# Fitting an antibody to a Gallibacterium tail protein

How does an antibody grip a surface where greasy leucines and valines lie among charged side chains and exposed backbone? It must cover the nonpolar patches without leaving polar groups unpaired. That is the problem posed by this site on a tail protein from Gallibacterium.

Target: MTKVKTDNQKTVTLTTKIKRGENTITDIVINKPNVFALKGLKLVDVLNVDVDAITKLLPRVTSPALTEMEIKSLDIVDFTELATSVITFFIKPDQLETA

Starting antibody Fv: VH: EVQLQQSGPELVKPGASVKMSCKASGYDFTLWIMHWVKQKPGQGLEWIGYIFALEDAIKYNEKFKGKATLTSDKSSSTAYMELSSLTSEDSAVYYCARGPPFAYWGQGTLVTVSA VL: DIVMTQSPATLSVTPGDRVSLSCRASQSIDFHLHWYRQKSHESPRLLIKYISKSASGIPSRFSGSGSGSDFTLSINSVEPEDVGVYYCQNTYNGPVTFGSGTKLEIK

Predicted starting complex, target first:
């Protein structure tokens, strides 16, 4: 069985939907960050879940790509779920706790 | 499995220095932030600072600047803290912890400063 | 420095009781609030991260709530092994700070 979440992707279901005109976004796919996704960012800020750093990182790694305005408007539970989910790509596969 | 193994207890005289270690295993030491925390007997927790080896980032609680020095050795996955000019106020258990959040803690190093 | 104020200082309870522990920050810390339990002669253990997210392996009787600067840890049915000191922690920008702790005792 293939686990998409543990290899290159993880899906997060938002508790508060995002609206784009007629469309509603409830599921966000987070893609494993590459070197370009981290451009201009310090990893220490990402690991500290710094709001500005996470807000710049998430547009580069989400499908559909979220805008910074959408990210700033997220419910706190959804924001922290997205942030901690992207951070899981920086740990070894057998670890049980994320930052 | 993530483990943080700290060096053993230290009995030291006032005015001396002590250097303690925190050896990490079960994860990539350089990709995570290592924090240090002080706890005097019967008291609460006090943050000392952190070191992040990948970016050579070090941050101190202002209260501990000049008292604590944080270093690391990437090849041995070990973080170090040196305490200088020891006084009785430095007698405490010192923890290393990986975070935030601090999900993994070392077992603590007891430092006793006694004349 | 952001001061974290915990109340009560000591809480004596009977097994099965529902309890709430309060933690207040001197200014907003957004969602950077975590809870730990420390048993006698042990390292602290993470219970709740980012206000309300349960840490791995933590019993469901523990829950966190709050926002901004006012936070609560709830234990919906206290068990004897819950004895210890509970600390809230701020990791928002600047120095990390801990509350002074709430000691939970079984009576």
């Amino acid at each position: 069985m293939t686990k998409v979440k543990t290899d290159n992707q993880k899906t997060v279901t938002l508790t508060t939907k995002i609206k784009r005109g007629e469309n509603t976004i409830t599921d966000i796919v987070i893609n494993k960050p590459n070197v370009f996704a981290l451009k201009g960012l310090k990893l220490v800020d990402v690991l500290n879940v710094d709001v500005d750093a996470i807000t710049k990182l998430l547009p580069r790694v989400t499908s559909p790509a979220l805008t910074e305005m959408e990210i700033k408007s997220l419910d706190i539970v959804d924001f922290t779920e997205l942030a901690t989910s992207v951070i899981t790509f920086f740990i070894k596969p057998d670890q049980l706790e994320t930052a | 499995e993530v483990q943080l193994q700290q060096s053993g207890p230290e009995l030291v005289k006032p005015g001396a220095s002590v250097k303690m270690s925190c050896k990490a295993s079960g994860y990539d030491f350089t990709l995570w932030i290592m924090h240090w925390v002080k706890q005097k007997p019967g008291q609460g927790l006090e943050w000392i600072g952190y070191i992040f080896a990948l970016e050579d980032a070090i941050k101190y609680n202002e209260k501990f600047k000049g008292k604590a020095t944080l270093t690391s050795d990437k090849s041995s996955s070990t973080a170090y803290m040196e305490l200088s000019s020891l006084t009785s106020e430095d007698s405490a258990v010192y923890y290393c912890a990986r975070g935030p959040p601090f999900a993994y803690w070392g077992q603590g190093t007891l430092v006793t400063v006694s004349a | 420095d952001i001061v974290m104020t915990q109340s009560p200082a000591t809480l004596s309870v009977t097994p099965g009781d529902r309890v709430s522990l309060s933690c207040r920050a001197s200014q907003s810390i957004d969602f950077h609030l975590h809870w730990y339990r420390q048993k006698s002669h042990e390292s602290p253990r993470l219970l709740i991260k980012y206000i309300s997210k349960s840490a791995s392996g933590i019993p469901s009787r523990f829950s966190g709530s709050g926002s901004g600067s006012d936070f609560t840890l709830s234990i919906n049915s206290v068990e004897p092994e819950d004895v210890g000191v509970y600390y809230c922690q701020n990791t928002y920008n600047g120095p990390v700070t801990f509350g002074s702790g709430t000691k939970l005792e079984i009576k």

All structures and binding outcomes here are computational predictions, not measurements. Numbering runs sequentially along each chain. Antibody residues are marked heavy or light, and unmarked residues belong to the target. Each variant is built on and compared with the working design, the best so far.

## The heavy-chain loops and the rim

Q: Heavy Glu55 lies against Lys42, Leu43 and Val44, hydrogen bonding to the backbone of the last two. The backbone of light Ser56 bonds to Glu97. What follows from heavy p.Glu55Asp with light p.Ser56Asp?

A: A large predicted loss, with no reliable binding pose. The shorter heavy side chain may not reach its partners, while light Asp56 may repel Glu97.

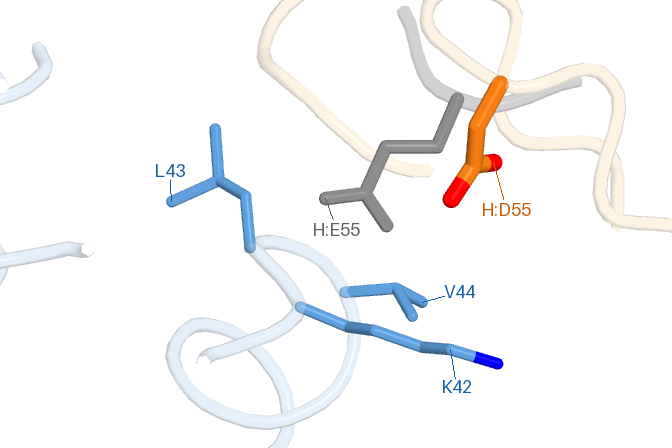
Heavy p.Glu55Asp near Lys42, Leu43 and Val44, with old side chains gray, new ones orange and target residues blue. Here and below, any dashes link polar atoms that lie close in one sampled model; the discussion ignores those that don't recur across predictions.

Q: Heavy Tyr50 rests on Val44, and heavy Tyr104 touches Glu97 and bonds to its backbone. How do heavy p.Tyr50Arg and heavy p.Tyr104Trp fare?

A: They bring a predicted loss. The arginine only grazes Val44 and Asn48, and the tryptophan grazes Glu97. Light His32 gains a bond to the Val49 backbone, apparently too little to replace the tyrosines' contacts.

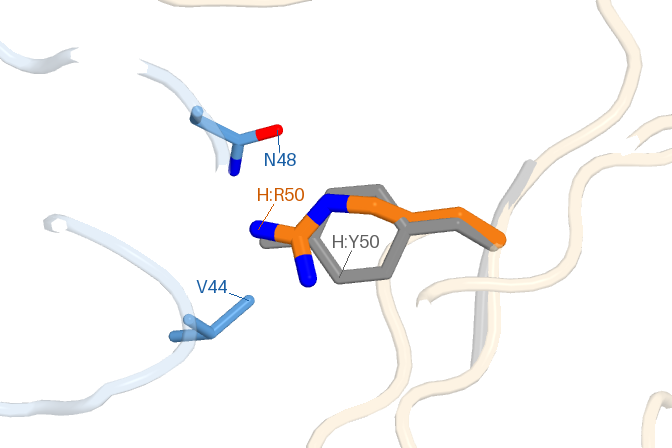
Heavy p.Tyr50Arg beside Val44 and Asn48.

Q: Heavy Leu31 brushes Leu43, Leu47 and Phe90, while light Asp30 has no lasting contact. What about heavy p.Leu31Met with light p.Asp30Glu?

A: This predicted gain becomes the working design. The methionine settles on Leu43, and the glutamate just reaches Val51. Longer, flexible side chains may close small gaps, though either change could be responsible.

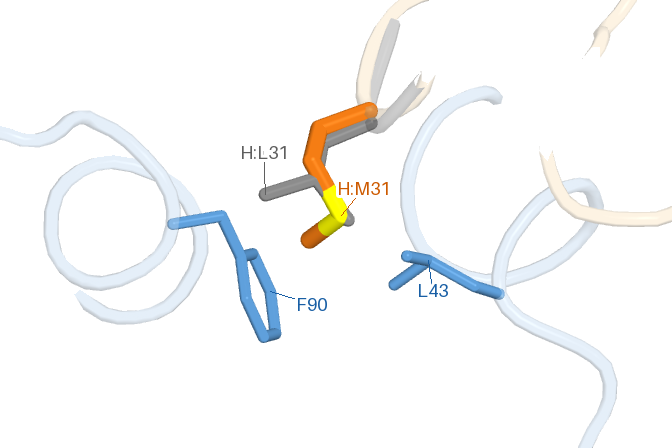
Heavy p.Leu31Met with Leu43 and Phe90.

## The light-chain loops and heavy position 55

Q: Light Phe31 covers Val49, Val51, Ile76, Phe79 and Thr80. Light Tyr50 meets Val49, Thr80 and Thr84. What happens with light p.Phe31Leu and light p.Tyr50Arg?

A: The predicted loss is large, and no dependable pose emerges. Two rings leave a mostly nonpolar patch together, and the incoming charge may be hard to bury.

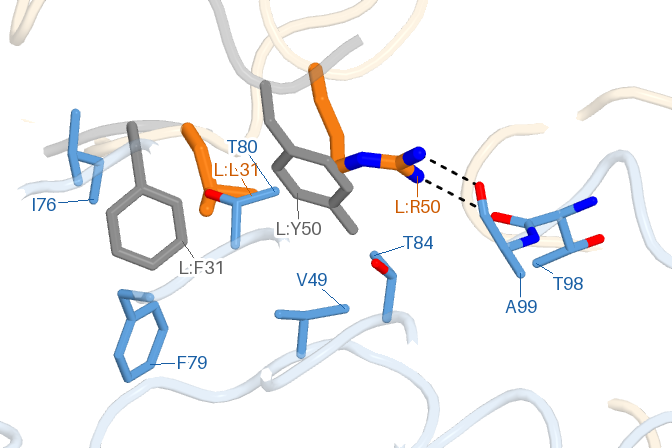
Light p.Phe31Leu and p.Tyr50Arg near Val49, Ile76, Phe79, Thr80 and Thr84.

Q: Heavy Glu55 still bonds to the Leu43 and Val44 backbone. What does heavy p.Glu55Thr do alone?

A: It causes a large predicted loss and leaves the pose uncertain. These residues begin a helix, where free backbone NH groups welcome a carboxylate. Threonine probably lacks the reach and charge to cap them.

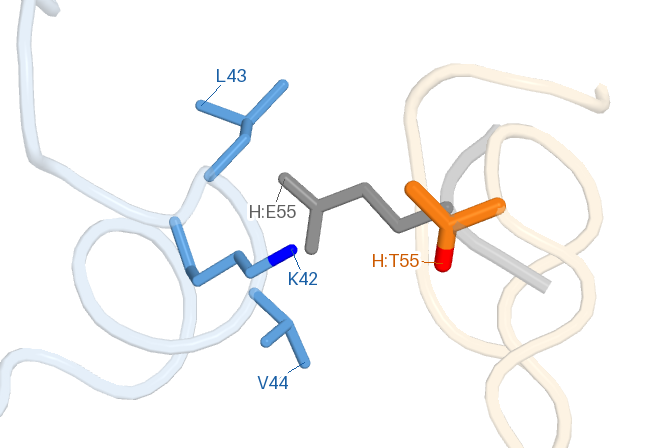
Heavy p.Glu55Thr, laid onto the earlier design's pose, beside Lys42, Leu43 and Val44.

Q: Light Phe31 sits on the patch around Ile76 and Phe79. How does light p.Phe31His compare?

A: Again there is a large predicted loss, without a convincing pose. Histidine keeps a ring, but its polar nitrogens likely suit this greasy surface poorly.

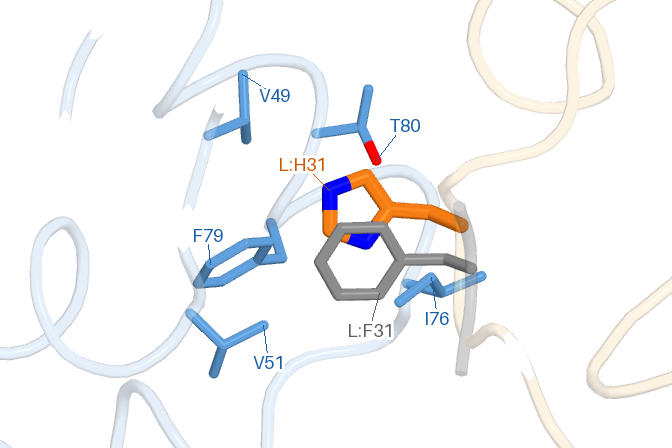
Light p.Phe31His among Val49, Val51, Ile76, Phe79 and Thr80.

Q: Light Pro95 makes no persistent contact with the target. What comes of light p.Pro95Leu?

A: A predicted gain, and the change is kept. The leucine makes no lasting contact either, and heavy Glu55 stops packing against Val44 while retaining its backbone bonds. The contacts do not explain this result.

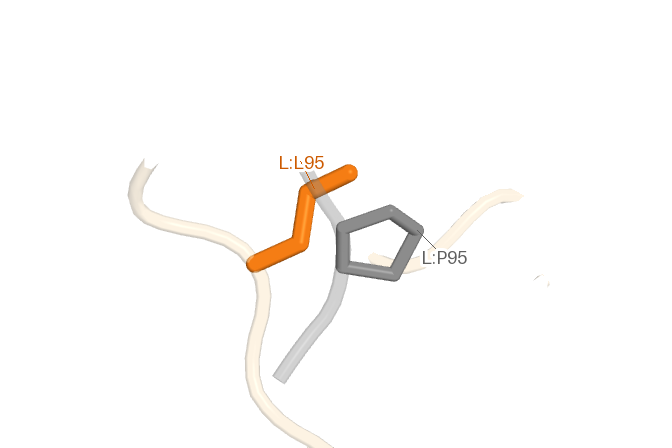
Light p.Pro95Leu, with no target residue close enough to draw.

Q: With heavy Glu55 bonded to Leu43 and Val44, and light Phe31 covering the Ile76 patch, what do heavy p.Glu55Asp and light p.Phe31Thr yield?

A: The pair gives a large predicted loss and no trustworthy pose. Shortening both side chains probably loosens two separate anchors at once.

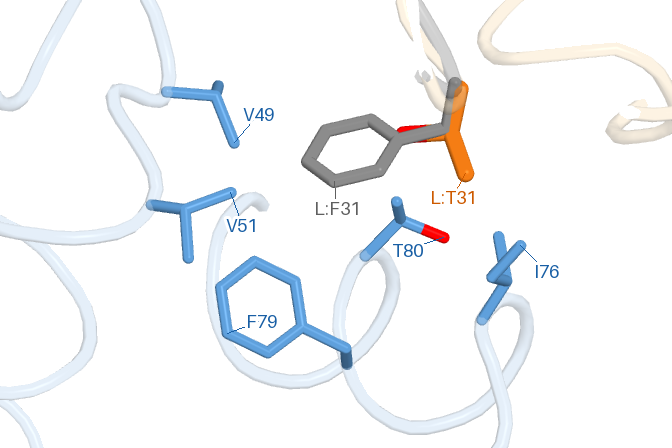
Light p.Phe31Thr, laid onto the earlier design's pose, near Val49, Val51, Ile76, Phe79 and Thr80.

## Around the Leu43 helix and Glu81

Q: Heavy Phe52 spans Leu43, Val44 and Leu47. What is the effect of heavy p.Phe52Ser?

A: This single change produces a large predicted loss. Serine hardly reaches even Val44, presumably leaving the helix's nonpolar face uncovered.

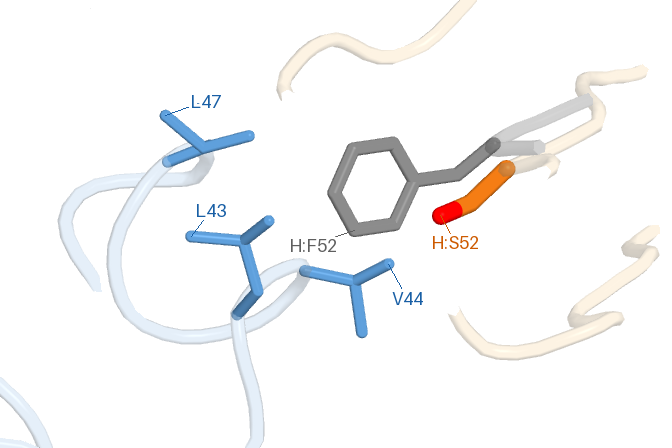
Heavy p.Phe52Ser facing Leu43, Val44 and Leu47.

Q: Heavy Leu54 skims Leu43, next to the backbone bonds of heavy Glu55. How does heavy p.Leu54Phe fare with heavy p.Glu55Asp?

A: The outcome is a predicted loss. The phenylalanine lies against Leu43, but the aspartate holds no stable contact. Extra packing seems not to repay the missing hydrogen bonds.

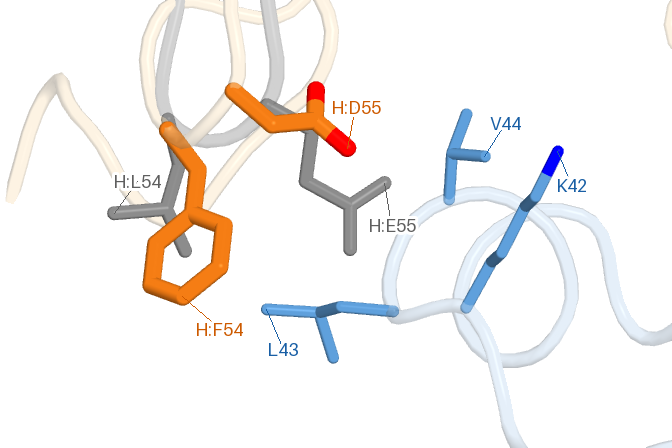
Heavy p.Leu54Phe and p.Glu55Asp near Lys42, Leu43 and Val44.

Q: Heavy Leu54 and light Gly94 lightly touch Leu43 and Asn48, respectively. What happens under heavy p.Leu54Glu and light p.Gly94Val?

A: A large predicted loss follows, with no settled pose. Charge beside Leu43 may be unwelcome, or valine may crowd or strain a loop suited to glycine.

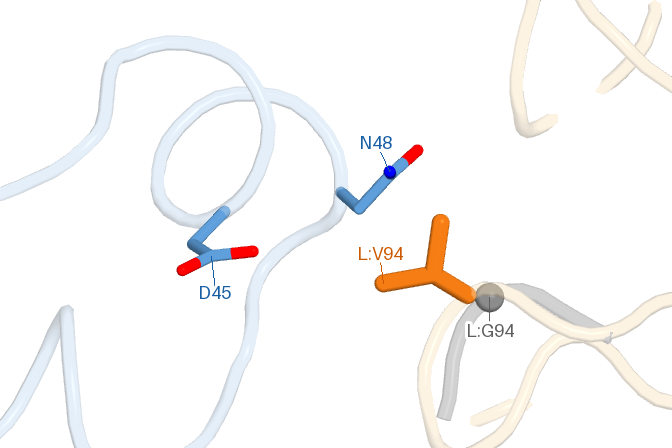
Light p.Gly94Val near Asp45 and Asn48.

Q: Light Glu30 grazes Val51. Light Lys53 now bonds to the Val77 backbone, touches Thr80 and forms a salt bridge with Glu81. What of light p.Glu30Asp with light p.Lys53Asn?

A: Together they mean a predicted loss. The aspartate still grazes Val51, while the asparagine offers only a hydrogen bond to Thr80. Losing lysine's reach and charge is the likelier cause.

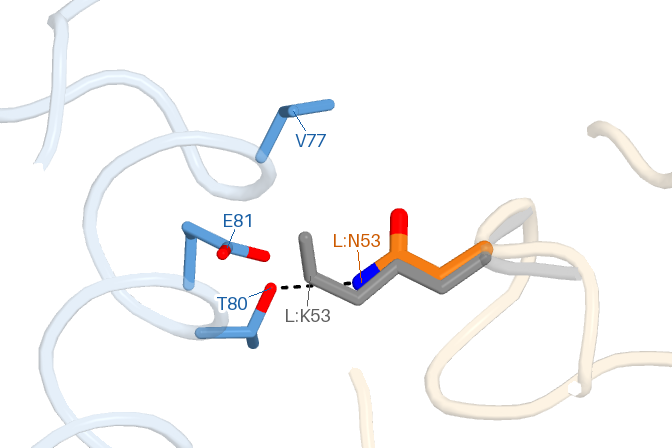
Light p.Lys53Asn beside Val77, Thr80 and Glu81.

## The first heavy loop and the target's C-terminal stretch

Q: Heavy Thr30 has no regular partner, and heavy Ile33 presses on Val44 and Leu47. Where do heavy p.Thr30Ile and heavy p.Ile33Val lead?

A: To a predicted loss, although the backbone of light Thr91 gains a bond to Asn48. Heavy Ile30 finds no partner, and heavy Val33 only brushes the helix, suggesting that the missing carbon matters.

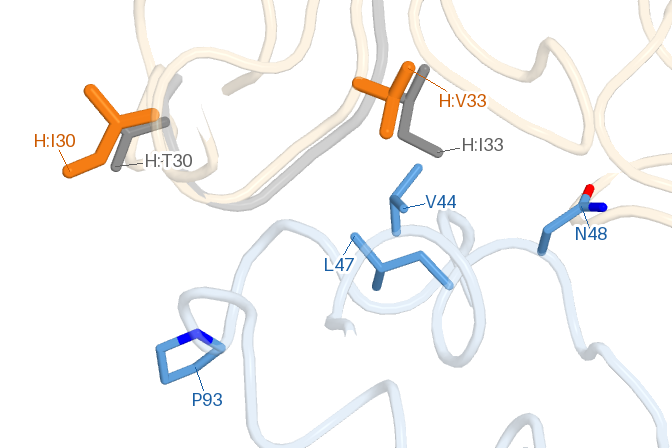
Heavy p.Thr30Ile and p.Ile33Val with Val44, Leu47, Asn48 and Pro93.

Q: Heavy Trp32 contacts Leu47 and Ile87 and bonds to the Phe90 backbone. Light Phe31 still covers its five-residue patch. What results from heavy p.Trp32Gly and light p.Phe31Leu?

A: A predicted gain, so both carry forward. The glycine has no lasting contact, the leucine holds Ile76, Phe79 and Thr80, and light His32 gains a bond to the Val49 backbone. Removing bulk may let the surfaces settle differently, but neither change is tested alone. Leucine's acceptance here casts suspicion on light Arg50 in their earlier pairing.

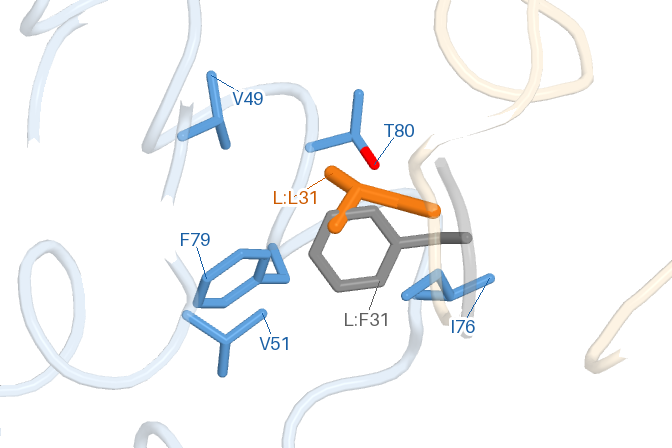
Light p.Phe31Leu among Val49, Val51, Ile76, Phe79 and Thr80.

Q: Heavy Gly26 just touches Asp94, and light Tyr92 makes no sustained contact. What do heavy p.Gly26Thr and light p.Tyr92Lys bring?

A: The working design takes on both, with a predicted gain. The threonine hydrogen bonds to Asp94 and Gln95, while the lysine stays unengaged. Heavy Val2 also pairs backbones with Asp94, heavy Asp28 meets Lys92, and heavy Arg98 meets Gln95. This wider hold on the target's loop plausibly explains the gain.

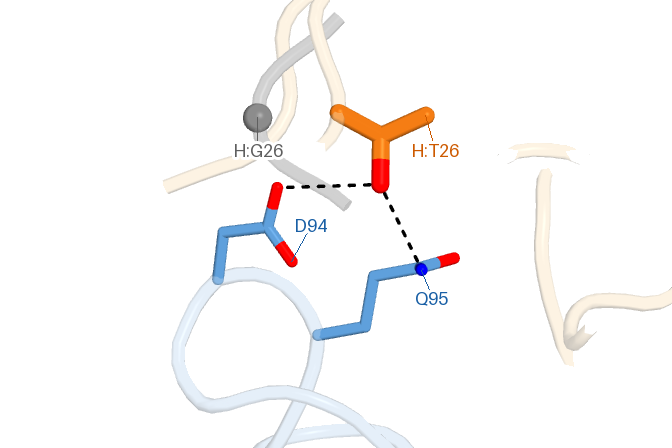
Heavy p.Gly26Thr beside Asp94 and Gln95.

Q: Heavy Gly32 now brushes Gln95, and light Ser56 rests on Glu97, bonding through its own backbone. How do heavy p.Gly32Tyr and light p.Ser56Arg compare?

A: They register a predicted loss. The tyrosine packs against Ile91, and the arginine keeps the backbone bond without adding a salt bridge. Heavy Thr26 gains a backbone bond to Gln95, but it and heavy Val2 lose their bonds to Asp94, and heavy Asp28 leaves Lys92. Renewed bulk may displace this loop.

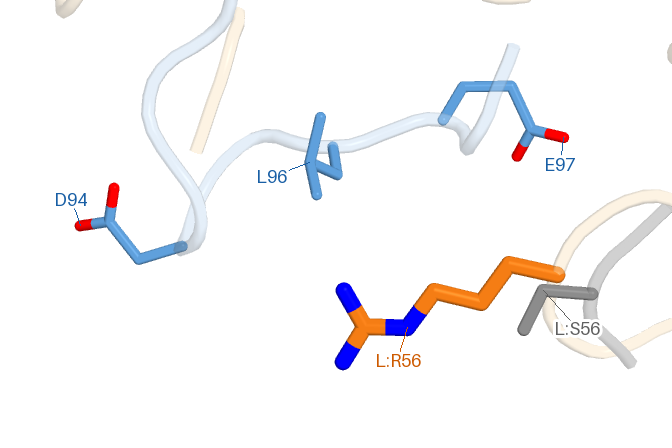
Light p.Ser56Arg near Asp94, Leu96 and Glu97.

## The whole interface

The best design carries heavy p.Gly26Thr, p.Leu31Met and p.Trp32Gly, with light p.Asp30Glu, p.Phe31Leu, p.Tyr92Lys and p.Pro95Leu. It shows a large predicted gain over the start and a confidently modelled interface.

Final design: VH: EVQLQQSGPELVKPGASVKMSCKASTYDFTMGIMHWVKQKPGQGLEWIGYIFALEDAIKYNEKFKGKATLTSDKSSSTAYMELSSLTSEDSAVYYCARGPPFAYWGQGTLVTVSA VL: DIVMTQSPATLSVTPGDRVSLSCRASQSIELHLHWYRQKSHESPRLLIKYISKSASGIPSRFSGSGSGSDFTLSINSVEPEDVGVYYCQNTKNGLVTFGSGTKLEIK

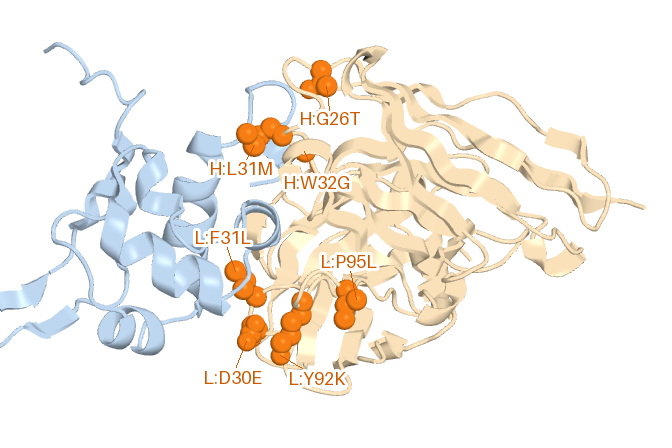
The final complex, with the target pale blue, the antibody pale orange and changed side chains as orange spheres.

The predictions favor nonpolar cover on two patches. Heavy Phe52 and Ile33, flanked by heavy Met31 and Tyr50, cover Leu43, Val44 and Leu47. Light Leu31 and Tyr50 cover the surface around Val49, Ile76 and Thr80.

Around these patches, they favor polar groups with the right reach: heavy Glu55 for the helix backbone, light Lys53 for Glu81, light Lys49 and heavy Tyr104 for Glu97, and heavy Thr26 for Asp94 and Gln95.

The clearest things to avoid are a shorter side chain at heavy 55, a small polar one at heavy 52 and a polar one at light 31. Bulk at heavy 32 and arginine at position 50 of either chain also look unfavorable, though that evidence comes only from paired changes.